Researcher: The target is a DsrE family protein from Sporomusaceae.

Target sequence: MLKAVLHVDEPIKWQLTLANTENLIADVGLENVTLEIIANAAAVKIFGSTESEVASVIEKMKELSNHNVKIIACRNALRANAINEDTLPSYITVVPAGITRIIKKQSEGYSYVKP

Starting nanobody, numbered sequentially: QVQLQESGGGLVQAGGSLRLSCAASGRTSSLYSMGWFRQAPGKEREFVAAVFLSLGFTYYADSVKGRFTISRDNAKNTVFLQMNSLKPEDTAVYYCAGLQKLRAIYFEESYDYWGKGTQVTVSS

Predicted starting complex, target first:
């Protein structure tokens, strides 16, 4: 059983993060991994964007969450970027500090991946 | 609940091209991936190519990389396999397969739905 936390901290990295996720699924299957995607810093700006490229990323997040992949946003980052957490899709989990979640997951045996 | 129908097989000279199509019908919204496997006489069925239907990421067996291209239509009901620079060792029955779960795509046991196959014969 592979366990991984994918850390995205820049908006431009969302596509690469999803590509890495798709490659992992293709190779071993999602039933053989426990996966979290954690967004902090400027990466949370994706939730305030209306661009069409962003729409496909958001739809993929929804698909992954339906398969028990947790998608997590840092509250401090949302506030720093003036994004109201009440406007996020319901499947996004908000935590007080993304860095704390990343550290905790590694202490629980998750591999840290920064695309 | 999903039916897959291949088409486009035939006889072609080495170096030639063919384009296979696979049409999915039924509860096609349940599919996450579609792909192609092939079986040469006396051999096990082997992975050729697959596409995740949502974002369109594609994956290929090493033996076909650079020669074959998998794609999907806008409705995500049909996938295509463009086969270029065909070799006699590409001779096989090509099967379309559908994946209903986010499982590994390289193994035939991951796939839930199968077409009946279409023959591709590459003459030297």
């Amino acid at each position: 059983m592979l366990k991984a936390v994918l850390h995205v901290d820049e908006p431009i990295k969302w596509q690469l993060t999803l590509a890495n996720t798709e490659n992992l699924i293709a190779d071993v299957g999602l039933e053989n991994v426990t996966l979290e995607i954690i967004a902090n810093a400027a990466a949370v700006k994706i939730f305030g964007s209306t661009e069409s490229e962003v729409a496909s990323v958001i739809e993929k997040m929804k698909e992954l969450s339906n398969h028990n992949v947790k998608i997590i946003a840092c509250r401090n980052a949302l506030r720093a970027n003036a994004i109201n957490e009440d406007t996020l899709p319901s499947y996004i989990t908000v935590v007080p500090a993304g860095i704390t979640r990343i550290i905790k997951k590694q202490s629980e045996g998750y591999s840290y991946v920064k695309p | 609940q999903v039916q897959l129908q291949e088409s486009g097989g035939g006889l072609v000279q080495a170096g030639g091209s063919l384009r296979l199509s696979c049409a999915a019908s039924g509860r096609t919204s349940s599919l996450y991936s579609m792909g192609w496997f092939r079986q040469a006489p006396g051999k096990e069925r082997e992975f050729v190519a697959a596409v995740f239907l949502s974002l369109g990421f594609t994956y290929y067996a090493d033996s076909v990389k650079g020669r074959f291209t998998i794609s999907r239509d806008n409705a995500k009901n049909t996938v295509f396999l463009q086969m270029n620079s065909l070799k006699p060792e590409d001779t096989a029955v090509y099967y379309c397969a559908g994946l209903q779960k986010l499982r590994a795509i390289y193994f035939e046991e991951s796939y839930d739905y199968w077409g009946k196959g279409t023959q591709v014969t590459v003459s030297s």

Modeller: Every structure here is computed, so each effect on binding is a prediction rather than a measurement.

Researcher: Compare the F52I, L55P variant with the starting design: which is predicted to bind more tightly?

Modeller: The starting design, by far. In its CDR2 loop, Phe52 rests against target Glu22, Ile25 and Ala26, and Leu55 against Leu18, Ser56 and Lys60. The variant has no reliable docked position. Losing the ring or constraining the loop with proline could each be responsible.

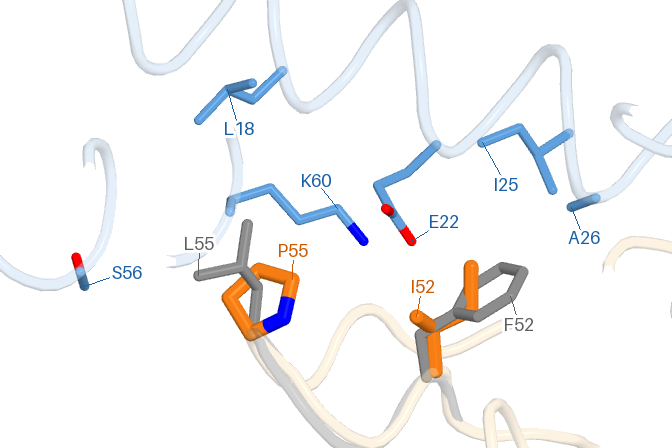
F52I and L55P overlaid on the earlier pose near target Leu18, Glu22, Ile25, Ala26 and Lys60, with old side chains gray, new ones orange and target residues blue. Each close-up shows one of several predicted models, with close polar atoms joined by dashes; the description keeps to bonds found in a majority of the models.

Researcher: How would L55I with Y59N change engagement with the target?

Modeller: Predicted engagement weakens greatly, and the binding position becomes uncertain. Binder Tyr59, also in CDR2, hydrogen-bonds to target Asn23 and the Glu22 backbone while leaning on Asn23 and Ala26. Asparagine is probably too short to do all that, though isoleucine's different branching at 55 may also matter.

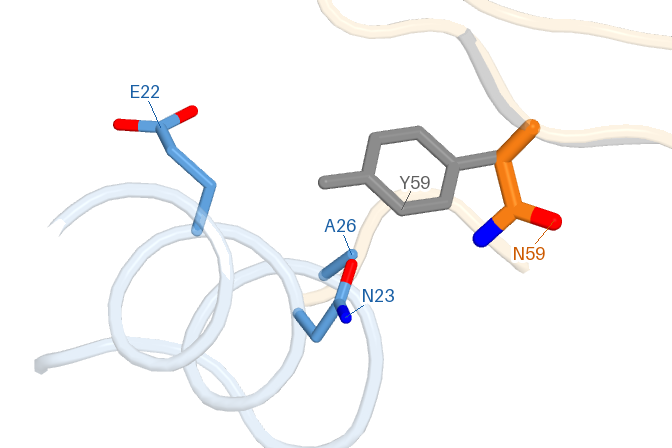
Y59N overlaid on the earlier pose, beside target Glu22, Asn23 and Ala26.

Researcher: For F52N with Y59V, which way does binding move?

Modeller: Sharply downward in the prediction, with no dependable placement. Both binder rings covering the target helix around Ala26 disappear, and valine has no hydroxyl to supply tyrosine's hydrogen bonds.

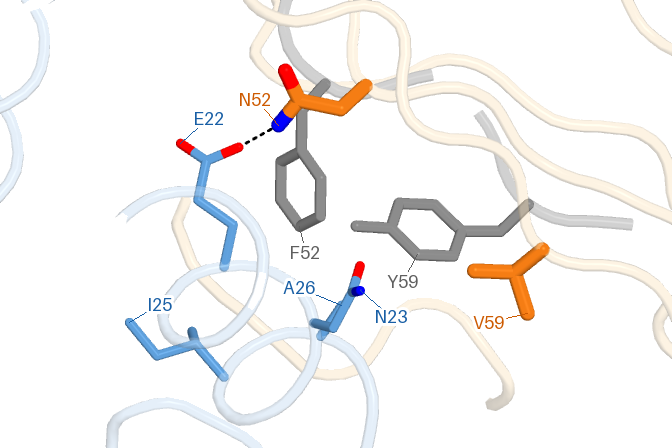
F52N and Y59V with target Glu22, Asn23, Ile25 and Ala26.

Researcher: Would a variant with F57G, K101S and F107S lose grip?

Modeller: No, its predicted grip tightens greatly, and it becomes the incumbent, the best design so far. In CDR2, Phe57 lies against target Leu18, Ala19 and Glu22, whereas Gly57 hydrogen-bonds to Glu22 through its backbone. Binder Ser54 now meets target Glu63. Binder Leu55 leaves Leu18 and Ser56, gaining Glu22 and a backbone hydrogen bond to Lys60, while binder Tyr32 loses its hydrogen bond to His67.

Removing the ring may let CDR2 settle closer. Positions 101 and 107 in CDR3 make no lasting target contact before or after, but indirect contributions remain possible.

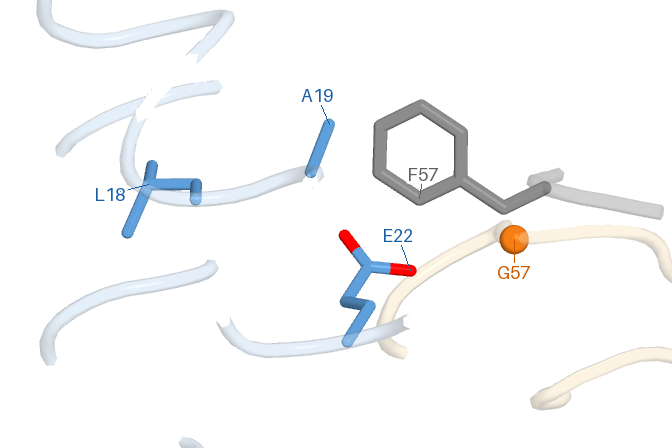
F57G with target Leu18, Ala19 and Glu22.

Researcher: Which should bind more tightly, the incumbent or a variant with Y32K, Y59K and L102I?

Modeller: The incumbent is predicted to win by a wide margin. Its Tyr32, in CDR1, contacts target Glu63 and His67. Its Leu102, in CDR3, contacts Leu30 and His67 and forms a backbone hydrogen bond with Leu30. Its Tyr59 now also bonds to the Asn23 backbone. With all three replaced, the variant cannot be placed reliably, so the cause is unresolved.

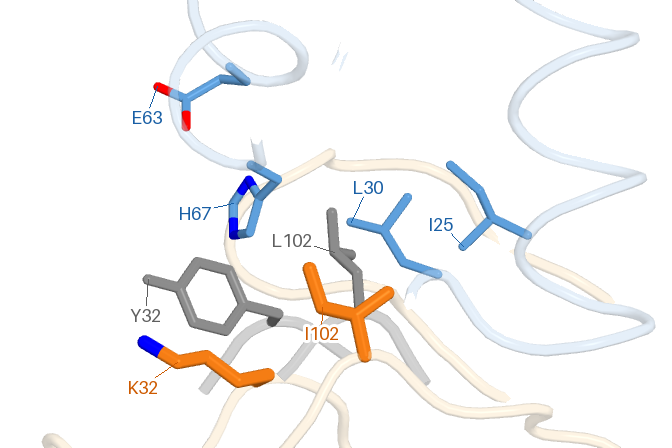
Y32K and L102I with target Ile25, Leu30, Glu63 and His67.

Researcher: What would F52W, G57A and Y59F do to engagement?

Modeller: They weaken it greatly in the model. Binder Trp52 keeps target Glu22 and Ile25 but loses Ala26. Ala57 only grazes Glu22, without the backbone bond, and Phe59, lacking a hydroxyl, retains just the Ala26 contact. Binder Leu55 also loses Glu22, Leu64 and its bond to Lys60. Aromatic character alone seems insufficient to seat this loop.

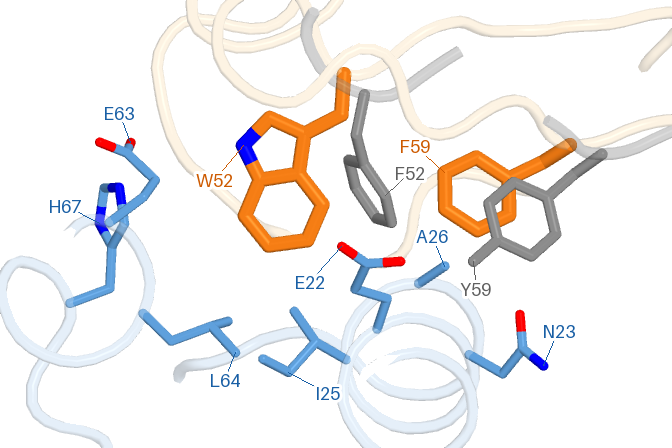
F52W and Y59F with target Glu22, Asn23, Ile25 and Ala26.

Researcher: In which direction do S54V and S110N move binding?

Modeller: Upward, by prediction, and both enter the incumbent. In CDR2, Ser54 touches target Glu63, while Val54 reaches Glu59 too, plausibly lying against the glutamates' nonpolar stems. Position 110 in CDR3 has no persistent target contact either way. Valine is the more visible explanation, but it isn't isolated.

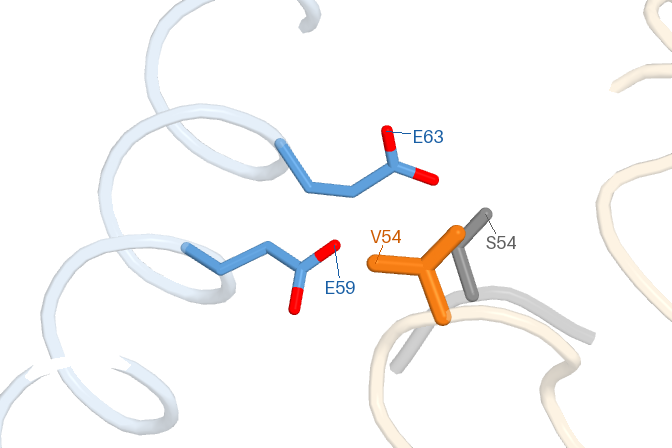
S54V with target Glu59 and Glu63.

Researcher: Would L55F, G57R and L102P loosen the grip?

Modeller: Yes, the modelled grip loosens. Binder Phe55 keeps leucine's contacts with target Glu22, Lys60, Glu63 and Leu64 but loses the backbone bond to Lys60. Arg57 touches Glu22 and bonds to Asn23, giving up glycine's backbone bond. Pro102 preserves leucine's contacts, and binder Arg103 gains Glu31. The new contacts may not compensate for CDR2's lost backbone bonds.

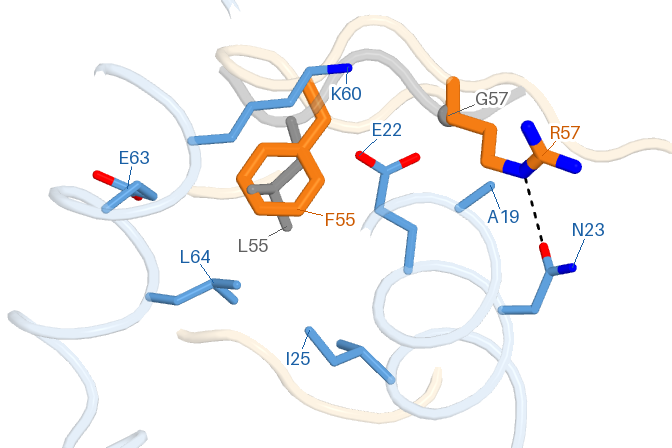
L55F and G57R with target Glu22, Asn23, Lys60, Glu63 and Leu64.

Researcher: Which binds more tightly, a variant with Y32L, V54S and A104S or the incumbent?

Modeller: Neither; the predictions look equivalent, so the incumbent stays. Binder Leu32 keeps target His67 but loses Glu63, and Ser54 gives up Glu59. In CDR3, Ser104 retains alanine's contact with target Val28 and adds hydrogen bonds to the Ala26 and Asp27 backbone. Gains and losses may cancel.

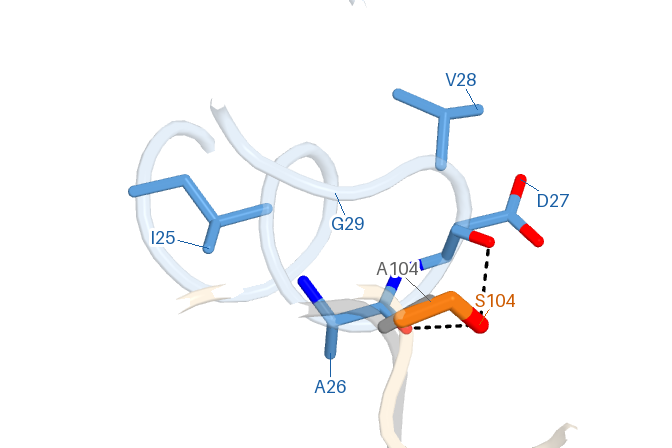
A104S with target Ala26, Asp27 and Val28.

Researcher: How would Y59L with R103D affect engagement?

Modeller: Expected engagement falls steeply, with no trustworthy docking. Leucine cannot make binder Tyr59's side-chain hydrogen bonds. Binder Arg103 only brushes target Ile25, Gly29 and Glu31, but aspartate there could be repelled by Glu31. Either change might hurt.

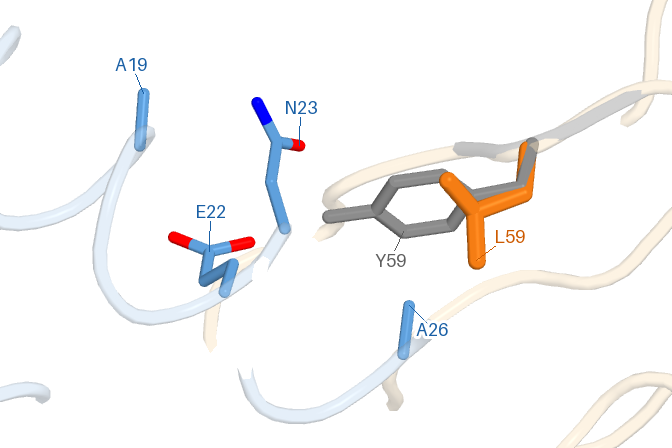
Y59L overlaid on the earlier pose, beside target Glu22, Asn23 and Ala26.

Researcher: Which way does binding go with Y59Q, L102Q and Y106L?

Modeller: Far downward in the prediction, and the complex is poorly defined. The glutamines replace the binder's ring at 59 and its nonpolar contact with target Leu30 and His67 at 102. Leucine replaces CDR3's Tyr106, which lies against target Ala26 and Asp27. Both binding loops are disturbed, so no single change can be blamed.

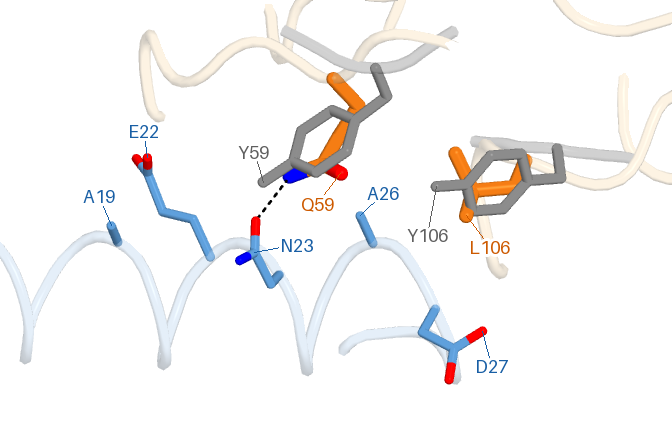
Y59Q and Y106L with target Glu22, Asn23, Ala26 and Asp27.

Researcher: Would I105G cost the binder any grip?

Modeller: Yes, its predicted grip loosens drastically. Ile105 in CDR3 sits against target Ala26, and their backbones share a hydrogen bond. Glycine could in principle keep that bond, yet the variant finds no convincing position. This lone change suggests the side chain matters, through nonpolar contact or by steadying the loop.

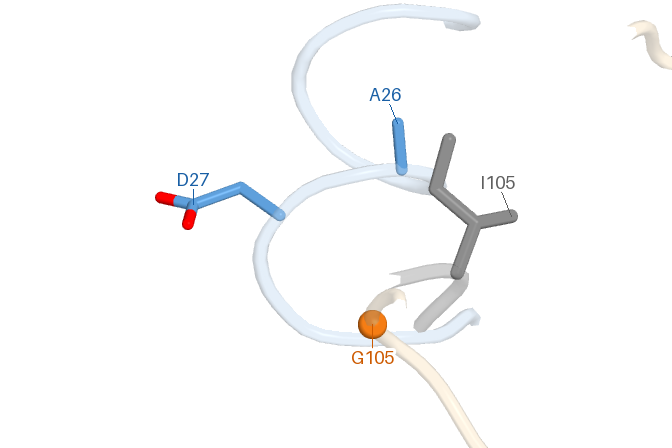
I105G overlaid on the earlier pose, beside target Ala26 and Asp27.

Researcher: Compare Y32Q plus A104S with the incumbent: which binds more tightly?

Modeller: Neither stands out in the prediction, and the incumbent remains. Binder Gln32 touches and hydrogen-bonds to target His67 but loses Glu63, while Ser104 again bonds to the Ala26 and Asp27 backbone. Binder Arg103 gains Glu31 and Val54 loses Glu59. The extra hydrogen bonds bring no net benefit, perhaps because polar groups must shed water to form them.

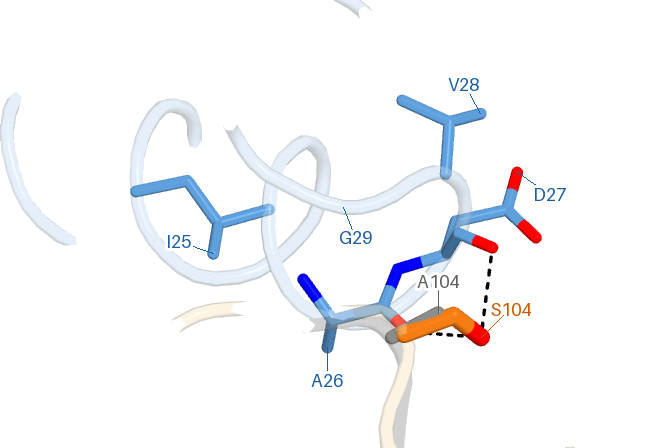
A104S with target Ala26, Asp27 and Val28.

Researcher: How would V54P, Y59N and L102P change engagement?

Modeller: It is predicted to weaken greatly. Binder Pro54 keeps target Glu63 but loses Glu59, and Asn59 merely skims Asn23 and Ala26, without hydrogen bonds. Binder Gly57 loses its bond to Glu22, and Tyr32 loses Glu63. Pro102 retains Leu30 and His67, and Arg103 gains Glu31, so the damage appears centred on CDR2.

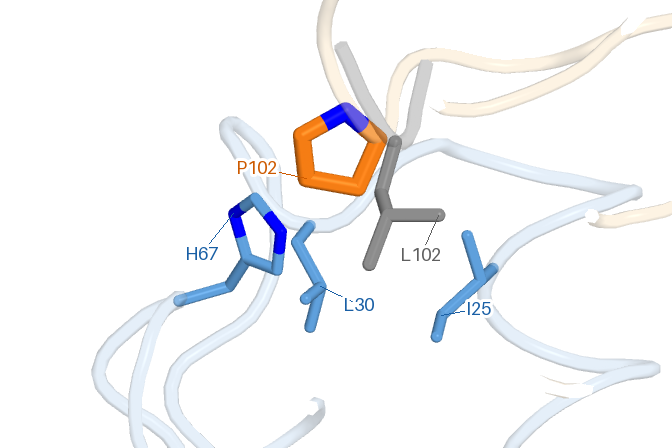
L102P with target Ile25, Leu30 and His67.

Researcher: For Y32T, what is the direction of any change in binding?

Modeller: Upward in the prediction, making this variant the incumbent. Binder Thr32 keeps target His67 and drops tyrosine's contact with Glu63. The ring is evidently dispensable, but the contacts don't explain the gain: leucine and glutamine also keep His67, in variants that only tie.

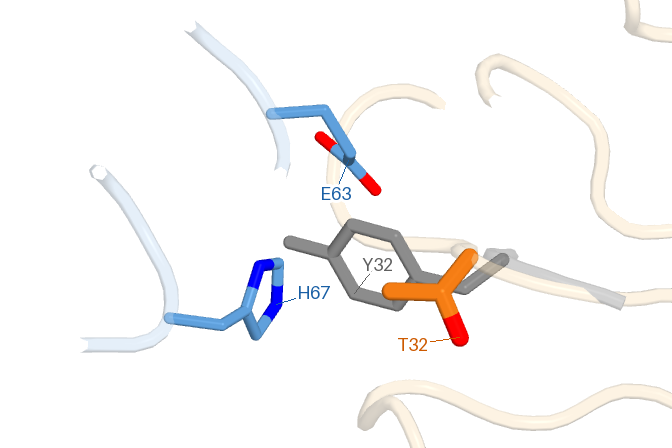
Y32T with target Glu63 and His67.

Researcher: Would a variant with L102E, I105L and Y106N lose grip?

Modeller: Yes, severely according to the model, which cannot settle on a placement. In the incumbent, Leu102 touches target Ile25, Leu30 and His67, while Ile105 and Tyr106 cover Ala26. A charge at 102 probably suits that largely nonpolar patch poorly, though the reshaping at 105 or lost ring at 106 may contribute.

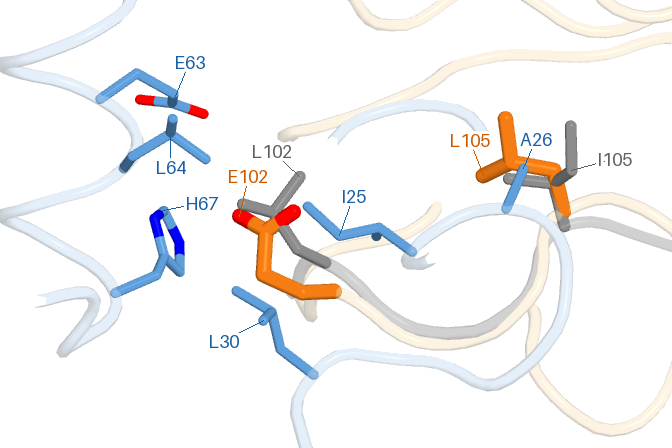
L102E and I105L overlaid on the earlier pose, near target Ile25, Ala26, Leu30 and His67.

Researcher: Which binds more tightly, the incumbent or a variant with T32A, F52Y and Y59N?

Modeller: The incumbent, by a large predicted margin. Binder Ala32 makes only glancing contact with target Glu63 and His67. Tyr52 keeps Ile25 and Ala26 and bonds to the Ala26 backbone, but loses Glu22. Asn59 hardly reaches Ala26 and loses tyrosine's hydrogen bonds, which the new bond at 52 apparently cannot replace.

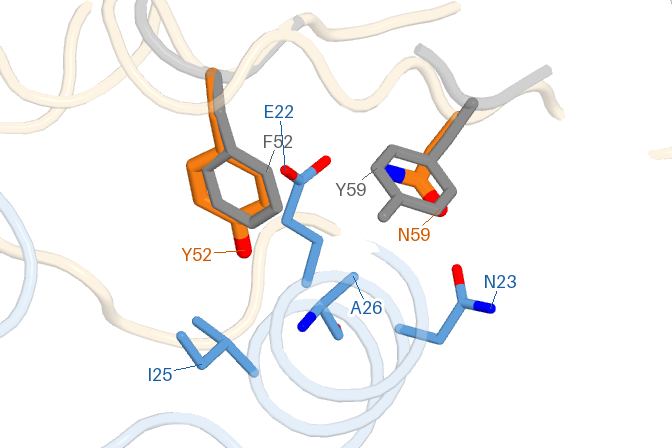
F52Y and Y59N with target Glu22, Asn23, Ile25 and Ala26.

Researcher: What would L55S with L102I do to engagement?

Modeller: Predicted engagement weakens greatly, leaving no credible bound arrangement. Serine is probably too small and polar to fill binder Leu55's place among target Glu22, Lys60, Glu63 and Leu64. Isoleucine at 102 branches nearer the backbone and may fit differently against Leu30. The two effects can't be separated.

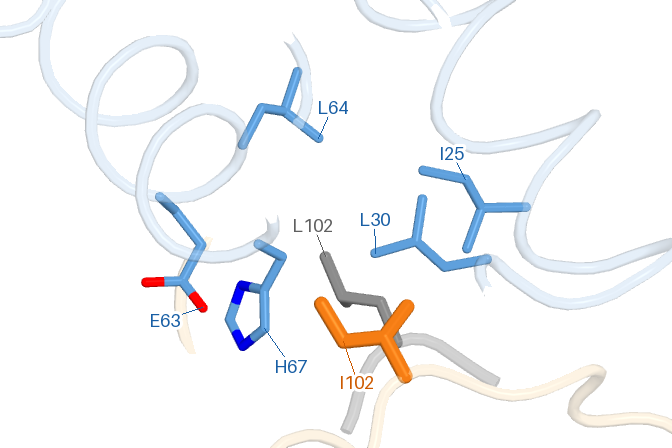
L102I with target Ile25, Leu30 and His67.

Researcher: Which design is best overall?

Modeller: The one carrying Y32T, S54V, F57G, K101S, F107S and S110N. It is predicted to bind far better than the start, with a confidently modelled interface.

Final sequence: QVQLQESGGGLVQAGGSLRLSCAASGRTSSLTSMGWFRQAPGKEREFVAAVFLVLGGTYYADSVKGRFTISRDNAKNTVFLQMNSLKPEDTAVYYCAGLQSLRAIYSEENYDYWGKGTQVTVSS

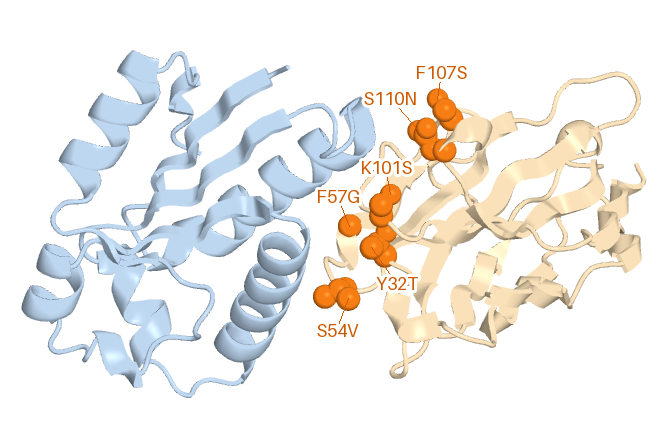
The whole final complex, with the target pale blue, the binder pale orange and side chains that differ from the start as orange spheres.

Researcher: What does this target want from a binder?

Modeller: The predictions favor close cover of the target helix around Glu22 to Ala26. In CDR2, that means Phe52's ring, Tyr59's ring and hydroxyl, and glycine at 57, with its backbone bond to Glu22. Binder Leu55 bridges to the helix bearing Lys60 and Leu64, where Val54 adds contact and framework Lys76 forms a salt bridge with target Glu59. Small Thr32 suits target His67.

In CDR3, they favor nonpolar Leu102 and Ile105, with backbone bonds to target Leu30 and Ala26, supported by Tyr106 at Ala26 and Arg103 at Glu31. Binder position 104 appears to accept alanine or serine.

Avoid stripping the side chain from binder position 105. Replacing Phe52, Leu55, Tyr59 or Leu102, or restoring bulk at 57, also looks unfavorable, although that evidence comes only from combined changes.